The target was the molybdopterin synthase catalytic subunit from Gammaproteobacteria.

Target sequence: MFSVRIQPSPLVAADAQAWLAAAPGAGAVVLFSGLVRDEGDQVQTLTLEHYPGMSERRLRELCEQVAARWPLARVLAWHRVGVMTPAETIVLVGVAAAHRREAFEACDCLMDRVKTEVPLWKKLSGPGGDGWVEARDRDREAAARWHPPVEDKR

Starting binder sequence: SKEREKEEYADVLSAELLAKRGGNTEMAKELEKARKETPGLVLLKKRYVEILEKYVKKLEKDPNVPPMFLRFAKIFAEEFRKMLEEDAEKARQ

This is the structural model for those sequences.
Amino acid sequence: MFSVRIQPSPLVAADAQAWLAAAPGAGAVVLFSGLVRDEGDQVQTLTLEHYPGMSERRLRELCEQVAARWPLARVLAWHRVGVMTPAETIVLVGVAAAHRREAFEACDCLMDRVKTEVPLWKKLSGPGGDGWVEARDRDREAAARWHPPVEDKR
Amino acid sequence: SKEREKEEYADVLSAELLAKRGGNTEMAKELEKARKETPGLVLLKKRYVEILEKYVKKLEKDPNVPPMFLRFAKIFAEEFRKMLEEDAEKARQ
């Protein structure tokens, strides 16, 4: 039920979509694509480095935790590492579920948690120099919403 | 198994990398010393849990620690603790 990868080669969204859509009993597929952005030529490359073994296992554990909270048929998380340029795909996160509400909620939760809980170092390079990037407060706030007890407050 | 031991040793090396990337030279030196001096992976994992949990407590008390470094240190401590618990469960079987 899980497809989890961290890889240096490009991610292919069509393959992720096809695998999710093949899930038995799925009535909804949600796939999120995270891309490298560049605003005003300040970023020429994005470099991601992971912790071999640990980062992939942590990513898999997050997928399992999300699948324990929502009734999902399939969960996918593919993360790119290495050097990337604007418009390249950094991450694909997707789910297949019987109904769209669960698919949207689970996918949103999974992506928020991946940003803050998977050990990945991010470095931006451009004309102004290089810098390792911390998670933004906005990302931490978004992820925090998904840590309440299993029975949510609706 | 031989494959599992290779994966666990990769995690040992990754914990040292975590400390270096976080700029904590003292933590990196303790992990490296443990790796070089501790005989066998089972004992080394126990040493790593002790070191990682000690530094997580120190990092939690330091307001200048990058939040990402503290989060990742907690993740590593949790993962190594799970490895010990798995070893202990297998030994009881």
């Amino acid at each position: 039920m899980f497809s989890v990868r961290i890889q240096p080669s490009p991610l292919v969204a069509a393959d992720a979509q096809a695998w999710l859509a093949a899930a038995p009993g799925a009535g909804a597929v949600v796939l999120f694509s995270g891309l490298v952005r560049d605003e005003g030529d300040q970023v020429q490359t994005l470099t991601l480095e992971h912790y071999p073994g640990m980062s992939e296992r942590r990513l898999r554990e997050l997928c399992e935790q999300v699948a324990a909270r929502w009734p999902l048929a399939r969960v996918l998380a593919w993360h790119r590492v290495g050097v990337m340029t604007p418009a390249e795909t950094i991450v694909l996160v997707g789910v297949a579920a019987a109904h769209r509400r669960e698919a949207f909620e689970a996918c949103d939760c999974l992506m928020d948690r991946v940003k803050t809980e998977v050990p990945l170092w991010k470095k931006l390079s451009g004309p102004g120099g290089d810098g390792w990037v911390e998670a933004r407060d906005r990302d931490r706030e978004a992820a925090a919403r998904w840590h309440p007890p299993v029975e949510d407050k609706r | 198994s031989k494959e599992r031991e290779k994966e666990e040793y990769a995690d040992v090396l990754s914990a040292e990398l975590l400390a270096k990337r976080g700029g904590n030279t003292e933590m990196a030196k303790e992990l490296e010393k443990a790796r070089k001096e501790t005989p066998g992976l089972v004992l080394l994992k126990k040493r790593y849990v002790e070191i990682l949990e000690k530094y997580v407590k120190k990092l939690e008390k330091d307001p200048n620690v990058p939040p990402m470094f503290l989060r990742f240190a907690k993740i590593f401590a949790e993962e190594f603790r799970k490895m010990l618990e798995e070893d202990a469960e297998k030994a009881r079987q």

All structures and changes in binding described here were computed predictions, not laboratory measurements.

## Candidate 1: position 79

The first edit, E to G at position 79 in binder helix 4, ranked far better than the starting design. E79 had rested against target M54 and paired with target R57, but it also sat near the like charge of target E61. Glycine only grazed M54. Binder D11 and M83 gained packing against target G53 and R57, respectively, while binder E78 lost its salt bridge to target R58. Relief of repulsion or crowding may explain the gain. This candidate became the baseline, the running best on which further edits were made.

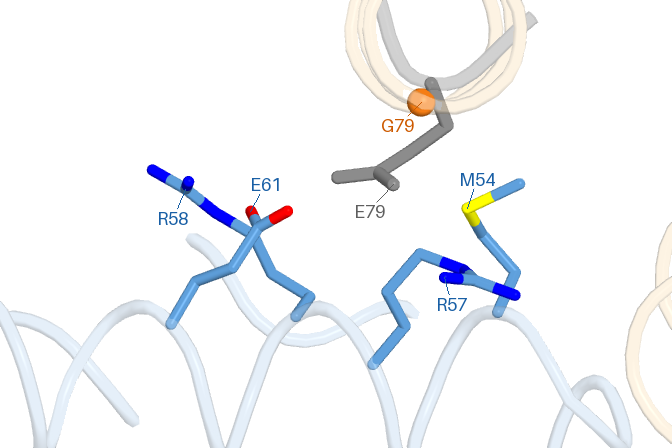
E to G at position 79 beside target M54, R57, R58 and E61, with the old side chain gray, the new one orange and target residues blue. Throughout, dashed lines are the polar contacts of just the one model drawn; the discussion ignores those that don't recur across predictions.

## Candidate 2: position 68

With M to D at position 68 in helix 4, the design was expected to be a stronger binder. Methionine had lain against target E134 and A135, with a backbone hydrogen bond to E134, whereas aspartate found no lasting partner. The contacts did not explain the improvement. The edit was carried forward.

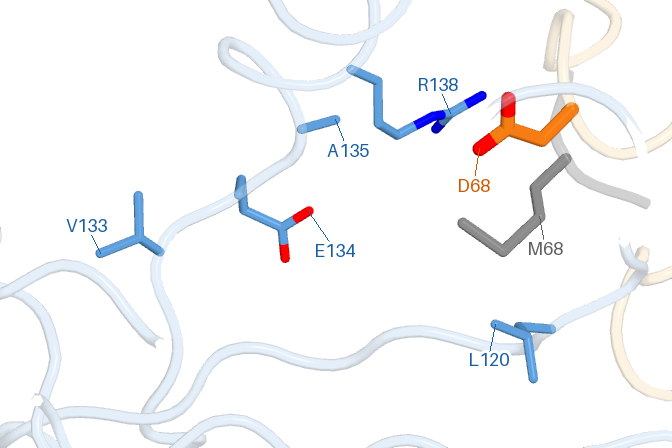
M to D at position 68, with target E134, A135 and R138.

## Candidate 3: position 18

The edit L to W at position 18 in helix 1 ranked far worse and was dropped. Both side chains leaned on target Y51, but with tryptophan present, binder R21 lost its hydrogen bond to the backbone of target H50. The bulky indole may have disturbed the fit of the neighboring helical turn.

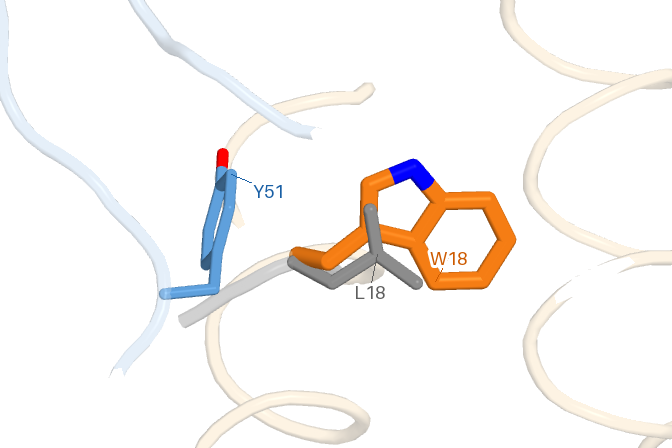
L to W at position 18, next to target Y51.

## Candidate 4: position 72

A weaker binder was predicted for F to V at position 72 in helix 4. Phenylalanine had covered target V118, P119 and L120, while valine met target Y51, P119 and W132. Binder F76 lost its packing against target P119. New contacts, from binder L18 to target W132 and from binder D68 to target E134 and A135, did not compensate. The small branched side chain probably could not replace the ring's broad surface, and F72 stayed.

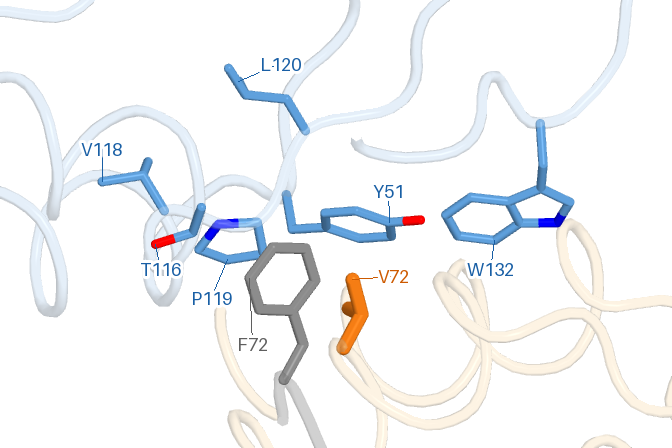
F to V at position 72, among target Y51, V118, P119, L120 and W132.

## Candidate 5: position 83

Changing M to I at position 83 in helix 4 left the ranking essentially unchanged. Either side chain lay against target R57, suggesting that this contact accepted more than one nonpolar shape. The baseline kept methionine.

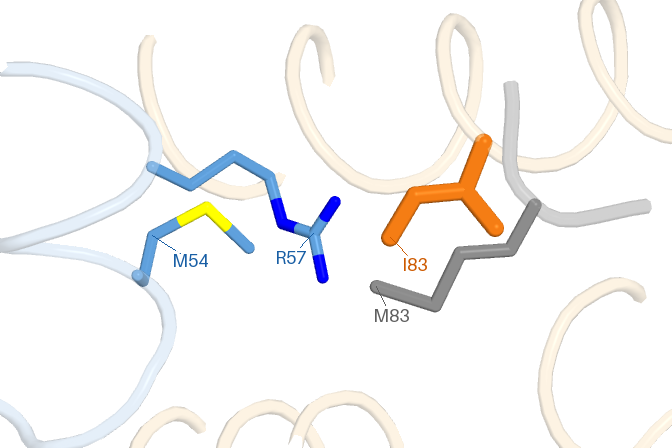
M to I at position 83, with target M54 and R57.

## Candidate 6: position 8

The candidate with E to D at position 8 in helix 1 ranked worse and was set aside. Glutamate had only brushed target R57, while the shorter aspartate formed a salt bridge with it. That seemingly favorable pairing left the decline unexplained.

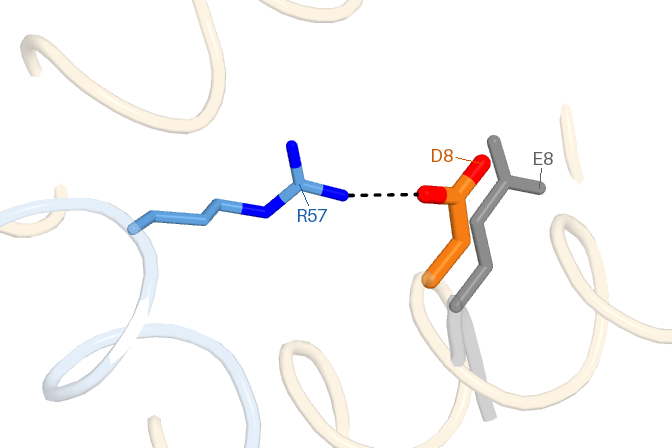
E to D at position 8, near target R57.

## Candidate 7: position 76

After F to E at position 76 in helix 4, the design was expected to be a far weaker binder. Phenylalanine had nestled against target Y51, M54 and P119; with glutamate, the binder could not be placed reliably on the target. Putting a carboxylate against this largely nonpolar patch probably sacrificed packing and added the cost of stripping water from a charge. The edit was rejected.

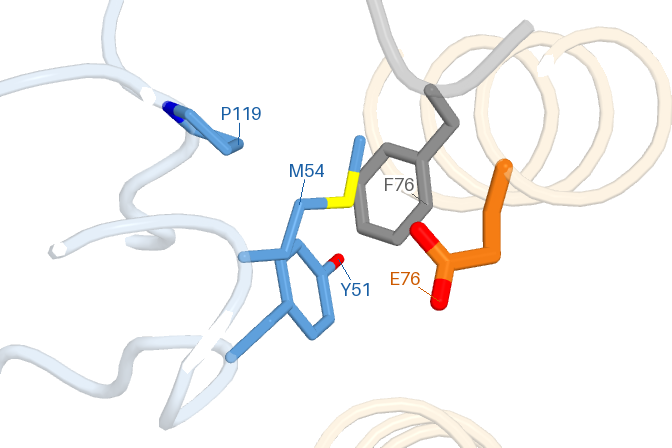
F to E at position 76, with target Y51, M54 and P119.

## Candidate 8: position 75

The edit I to P at position 75 ranked far worse, and the baseline stood. Isoleucine had fitted against target R58, E117 and P119, but the variant had no dependable predicted binding mode. Losing that packing was a likely cause. Proline, which lacks the amide hydrogen needed for helical hydrogen bonding, may also have distorted binder helix 4.

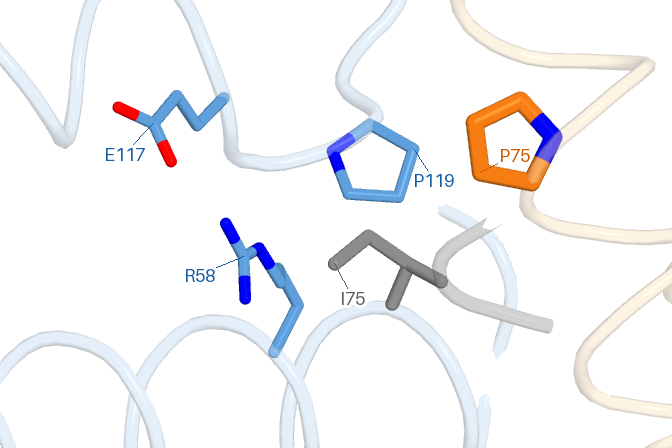
I to P at position 75, with target R58, E117 and P119.

## Candidate 9: position 72

With F to L at position 72, the design ranked worse. Leucine kept contact with target P119 but exchanged target V118 and L120 for Y51. The binder shifted, and its D68 came against target E134. As with valine, hydrophobicity alone seemed insufficient, pointing to a preference for the ring's size or flat shape. Phenylalanine was retained.

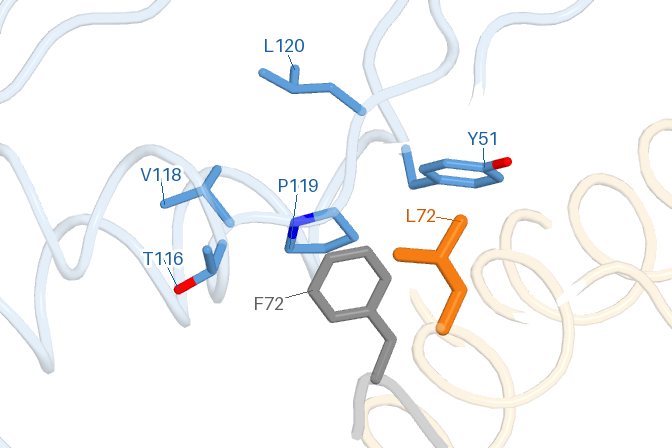
F to L at position 72, among target Y51, V118, P119 and L120.

## Candidate 10: position 11

A stronger binder was predicted for D to S at position 11 in helix 1. Serine preserved the packing against target G53 and M54 and the hydrogen bond to the M54 backbone, but gave up the salt bridge to target R57. The binder repositioned, bringing its E7 against target G53 and into salt bridges with target R57 and R60, while binder R21 lost its hydrogen bond to the target H50 backbone. A small neutral residue may have let E7 take over the charge pairing. This design became the baseline.

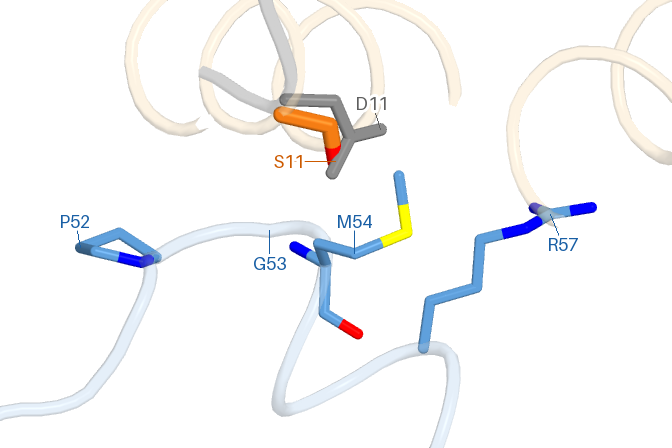
D to S at position 11, beside target P52, G53, M54 and R57.

## Candidate 11: position 75

The candidate carrying I to H at position 75 ranked far worse and was discarded. Where isoleucine had met target R58, E117 and P119, histidine left the binder's placement uncertain, so no new contacts could be trusted. Together with the proline result, this suggested a need for isoleucine's nonpolar shape, which a polar ring could not supply.

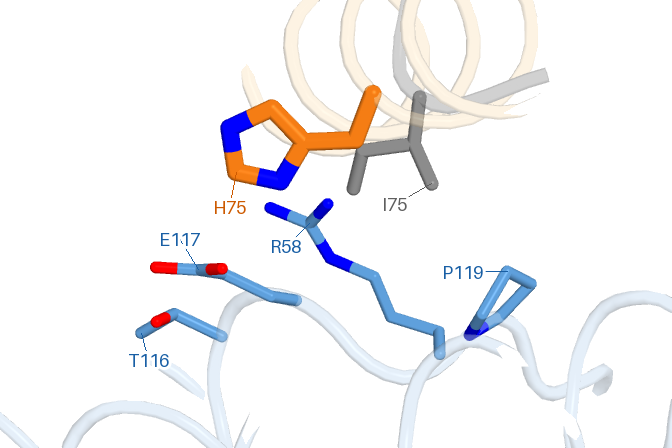
I to H at position 75, with the variant overlaid on the earlier design's pose beside target R58, T116, E117 and P119.

## Candidate 12: position 40

Changing G to D at position 40 made no appreciable difference to the ranking. Neither residue in this binder loop touched the target consistently, so the added charge presumably had little to act on. The baseline kept glycine.

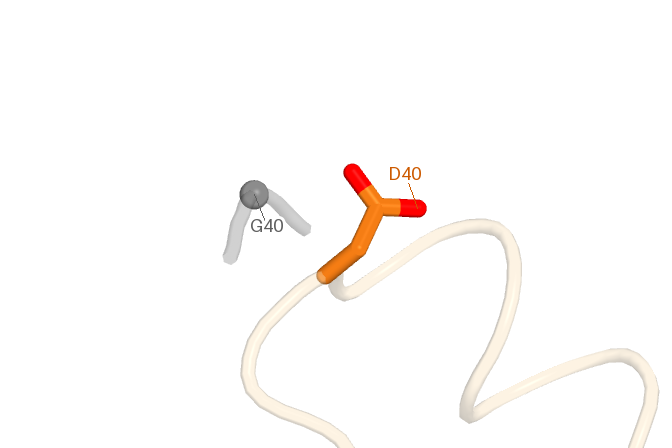
G to D at position 40, with no target residue close enough to draw.

## Candidate 13: position 71

The edit R to I at position 71 in helix 4 ranked about level with the baseline and was not adopted. Arginine had hydrogen-bonded to the backbone of target T116 while lying near the positive charge of target R140. Isoleucine only skimmed T116, and binder R21 gained packing against target E49. The lost bond and the relieved repulsion may have roughly canceled.

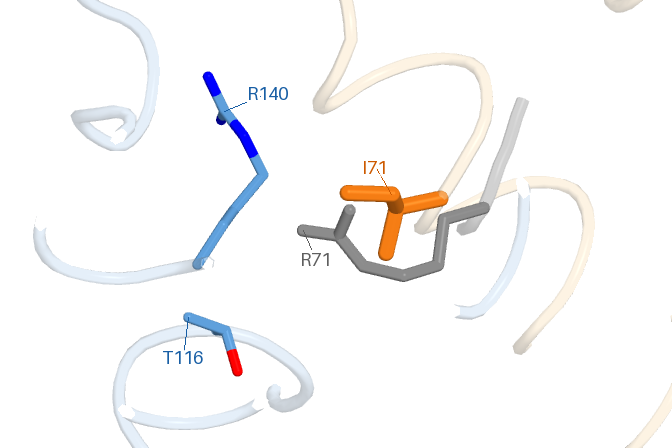
R to I at position 71, with target T116 and R140.

## Candidate 14: position 48

Predicted binding was much the same after Y to V at position 48 in helix 3. Neither side chain engaged the target in a sustained way, which probably explained why the change in size mattered so little. Tyrosine remained.

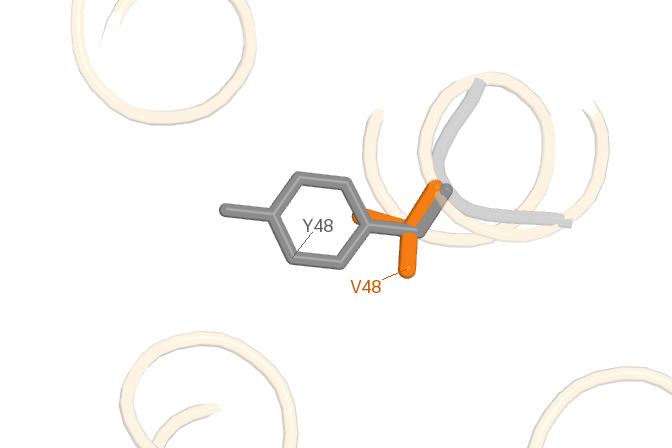
Y to V at position 48, with the old binder overlaid on the new pose and no target residue near enough to draw.

## Candidate 15: position 68

With D to A at position 68, the ranking held about steady. In this baseline, aspartate formed a salt bridge with target R140; alanine instead made a backbone hydrogen bond to target E134. Binder R21 gained packing against target E49, and binder K82 no longer sat near the like charge of target R58. The acid thus appeared dispensable, and the earlier gain here may have come from removing methionine. D68 was kept.

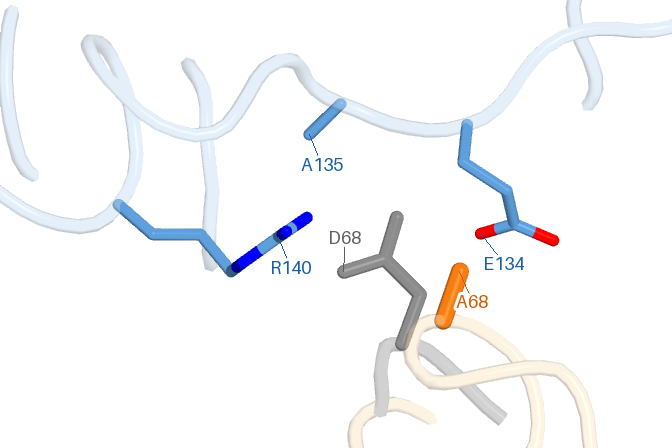
D to A at position 68, with target E134, A135 and R140.

## Candidate 16: position 21

The design with R to Y at position 21 in helix 1 was expected to be a weaker binder. Tyrosine still lay against target Y51 and W121 but could not reproduce arginine's salt bridge to target E49. Binder E78 also lost its pairing with target R58, although binder K82 gained packing against target E61. The site seemed to favor a positive charge as well as packing surface, and arginine stayed.

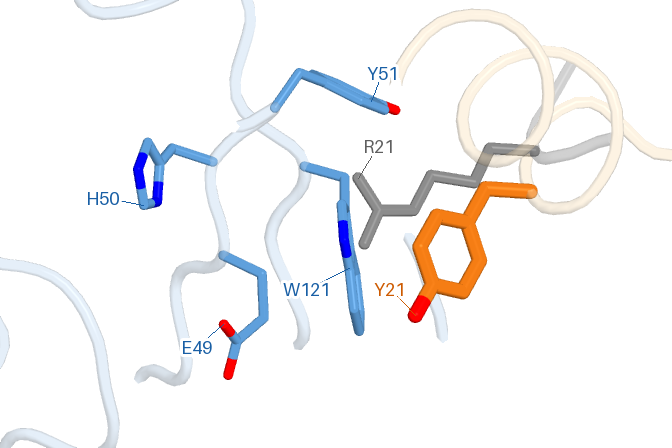
R to Y at position 21, among target E49, H50, Y51 and W121.

## Candidate 17: position 14

The edit S to A at position 14 in helix 1 ranked on a par with the baseline and was not carried forward. Serine had touched target Y51 and hydrogen-bonded to the backbone of target P52, while alanine packed against both. Small size may have mattered more than the hydroxyl.

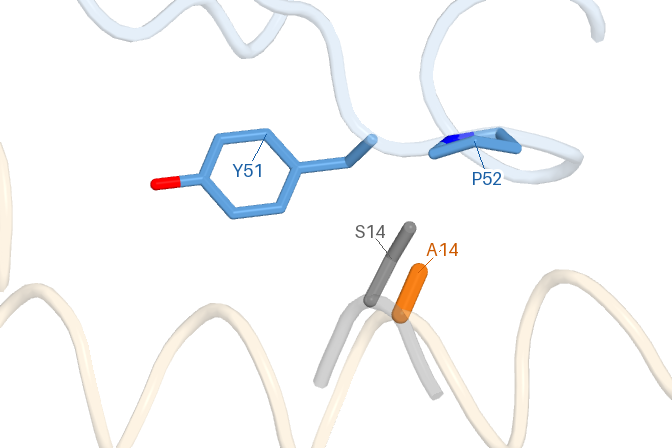
S to A at position 14, beside target Y51 and P52.

## Candidate 18: position 10

Little change in binding was expected from A to M at position 10 in helix 1. Both residues rested on target P52, and the longer side chain found no additional partner. The baseline kept alanine.

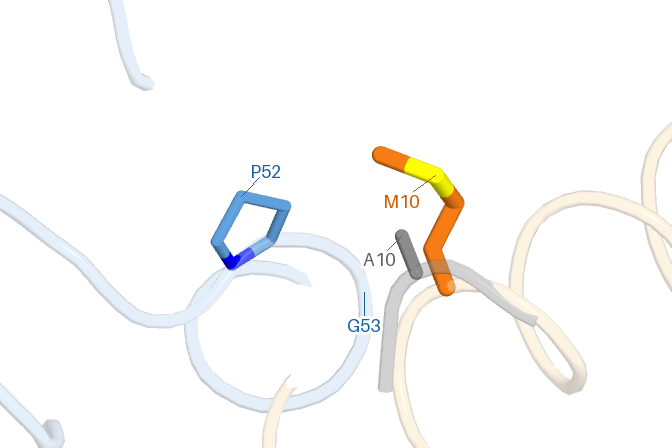
A to M at position 10, with target P52 and G53.

## The overall best design

Candidate 10 was the best design and ranked far better than the start. It combined E to G at position 79, M to D at position 68 and D to S at position 11.

Final binder sequence: SKEREKEEYASVLSAELLAKRGGNTEMAKELEKARKETPGLVLLKKRYVEILEKYVKKLEKDPNVPPDFLRFAKIFAEGFRKMLEEDAEKARQ

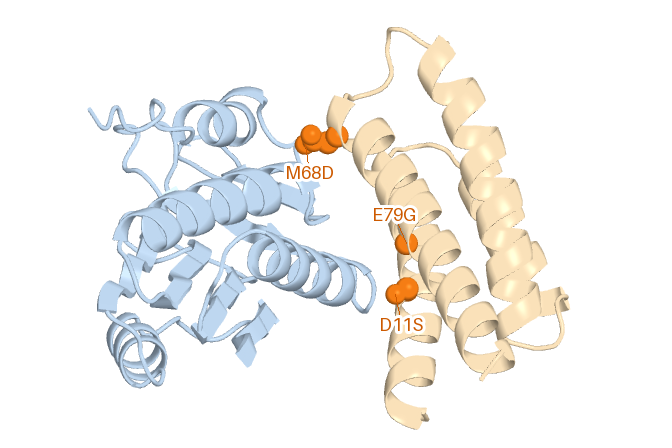
The whole final complex, with the target pale blue, the binder pale orange and side chains that differ from the start as orange spheres.

## What the predictions favored

The predictions favored a nonpolar center on binder helix 4, with F72, I75 and F76 gathered around target P119 and reaching target Y51, M54 and V118. Phenylalanine was preferred to smaller aliphatic residues at position 72. Proline or histidine at 75 and glutamate at 76 were among the clearest things to avoid. Nearby, glycine was much preferred to glutamate at binder position 79, close to target M54 and E61.

Along binder helix 1, the preferred residues were serine over aspartate at 11, a small side chain at 14, leucine over bulky tryptophan at 18, and arginine at 21 to pair with target E49 while lying against target Y51 and W121. Binder E7, E78 and E86 complemented the target's basic stretch of R57, R58 and R60, though an added salt bridge was no guarantee: aspartate at binder position 8 ranked worse than glutamate.

Binder positions 10, 40, 48, 71 and 83 tolerated the edits tried, and position 68 did about as well with alanine as with aspartate. These offered the most room for variation, while the predictions favored preserving binder L18, R21, F72, I75 and F76.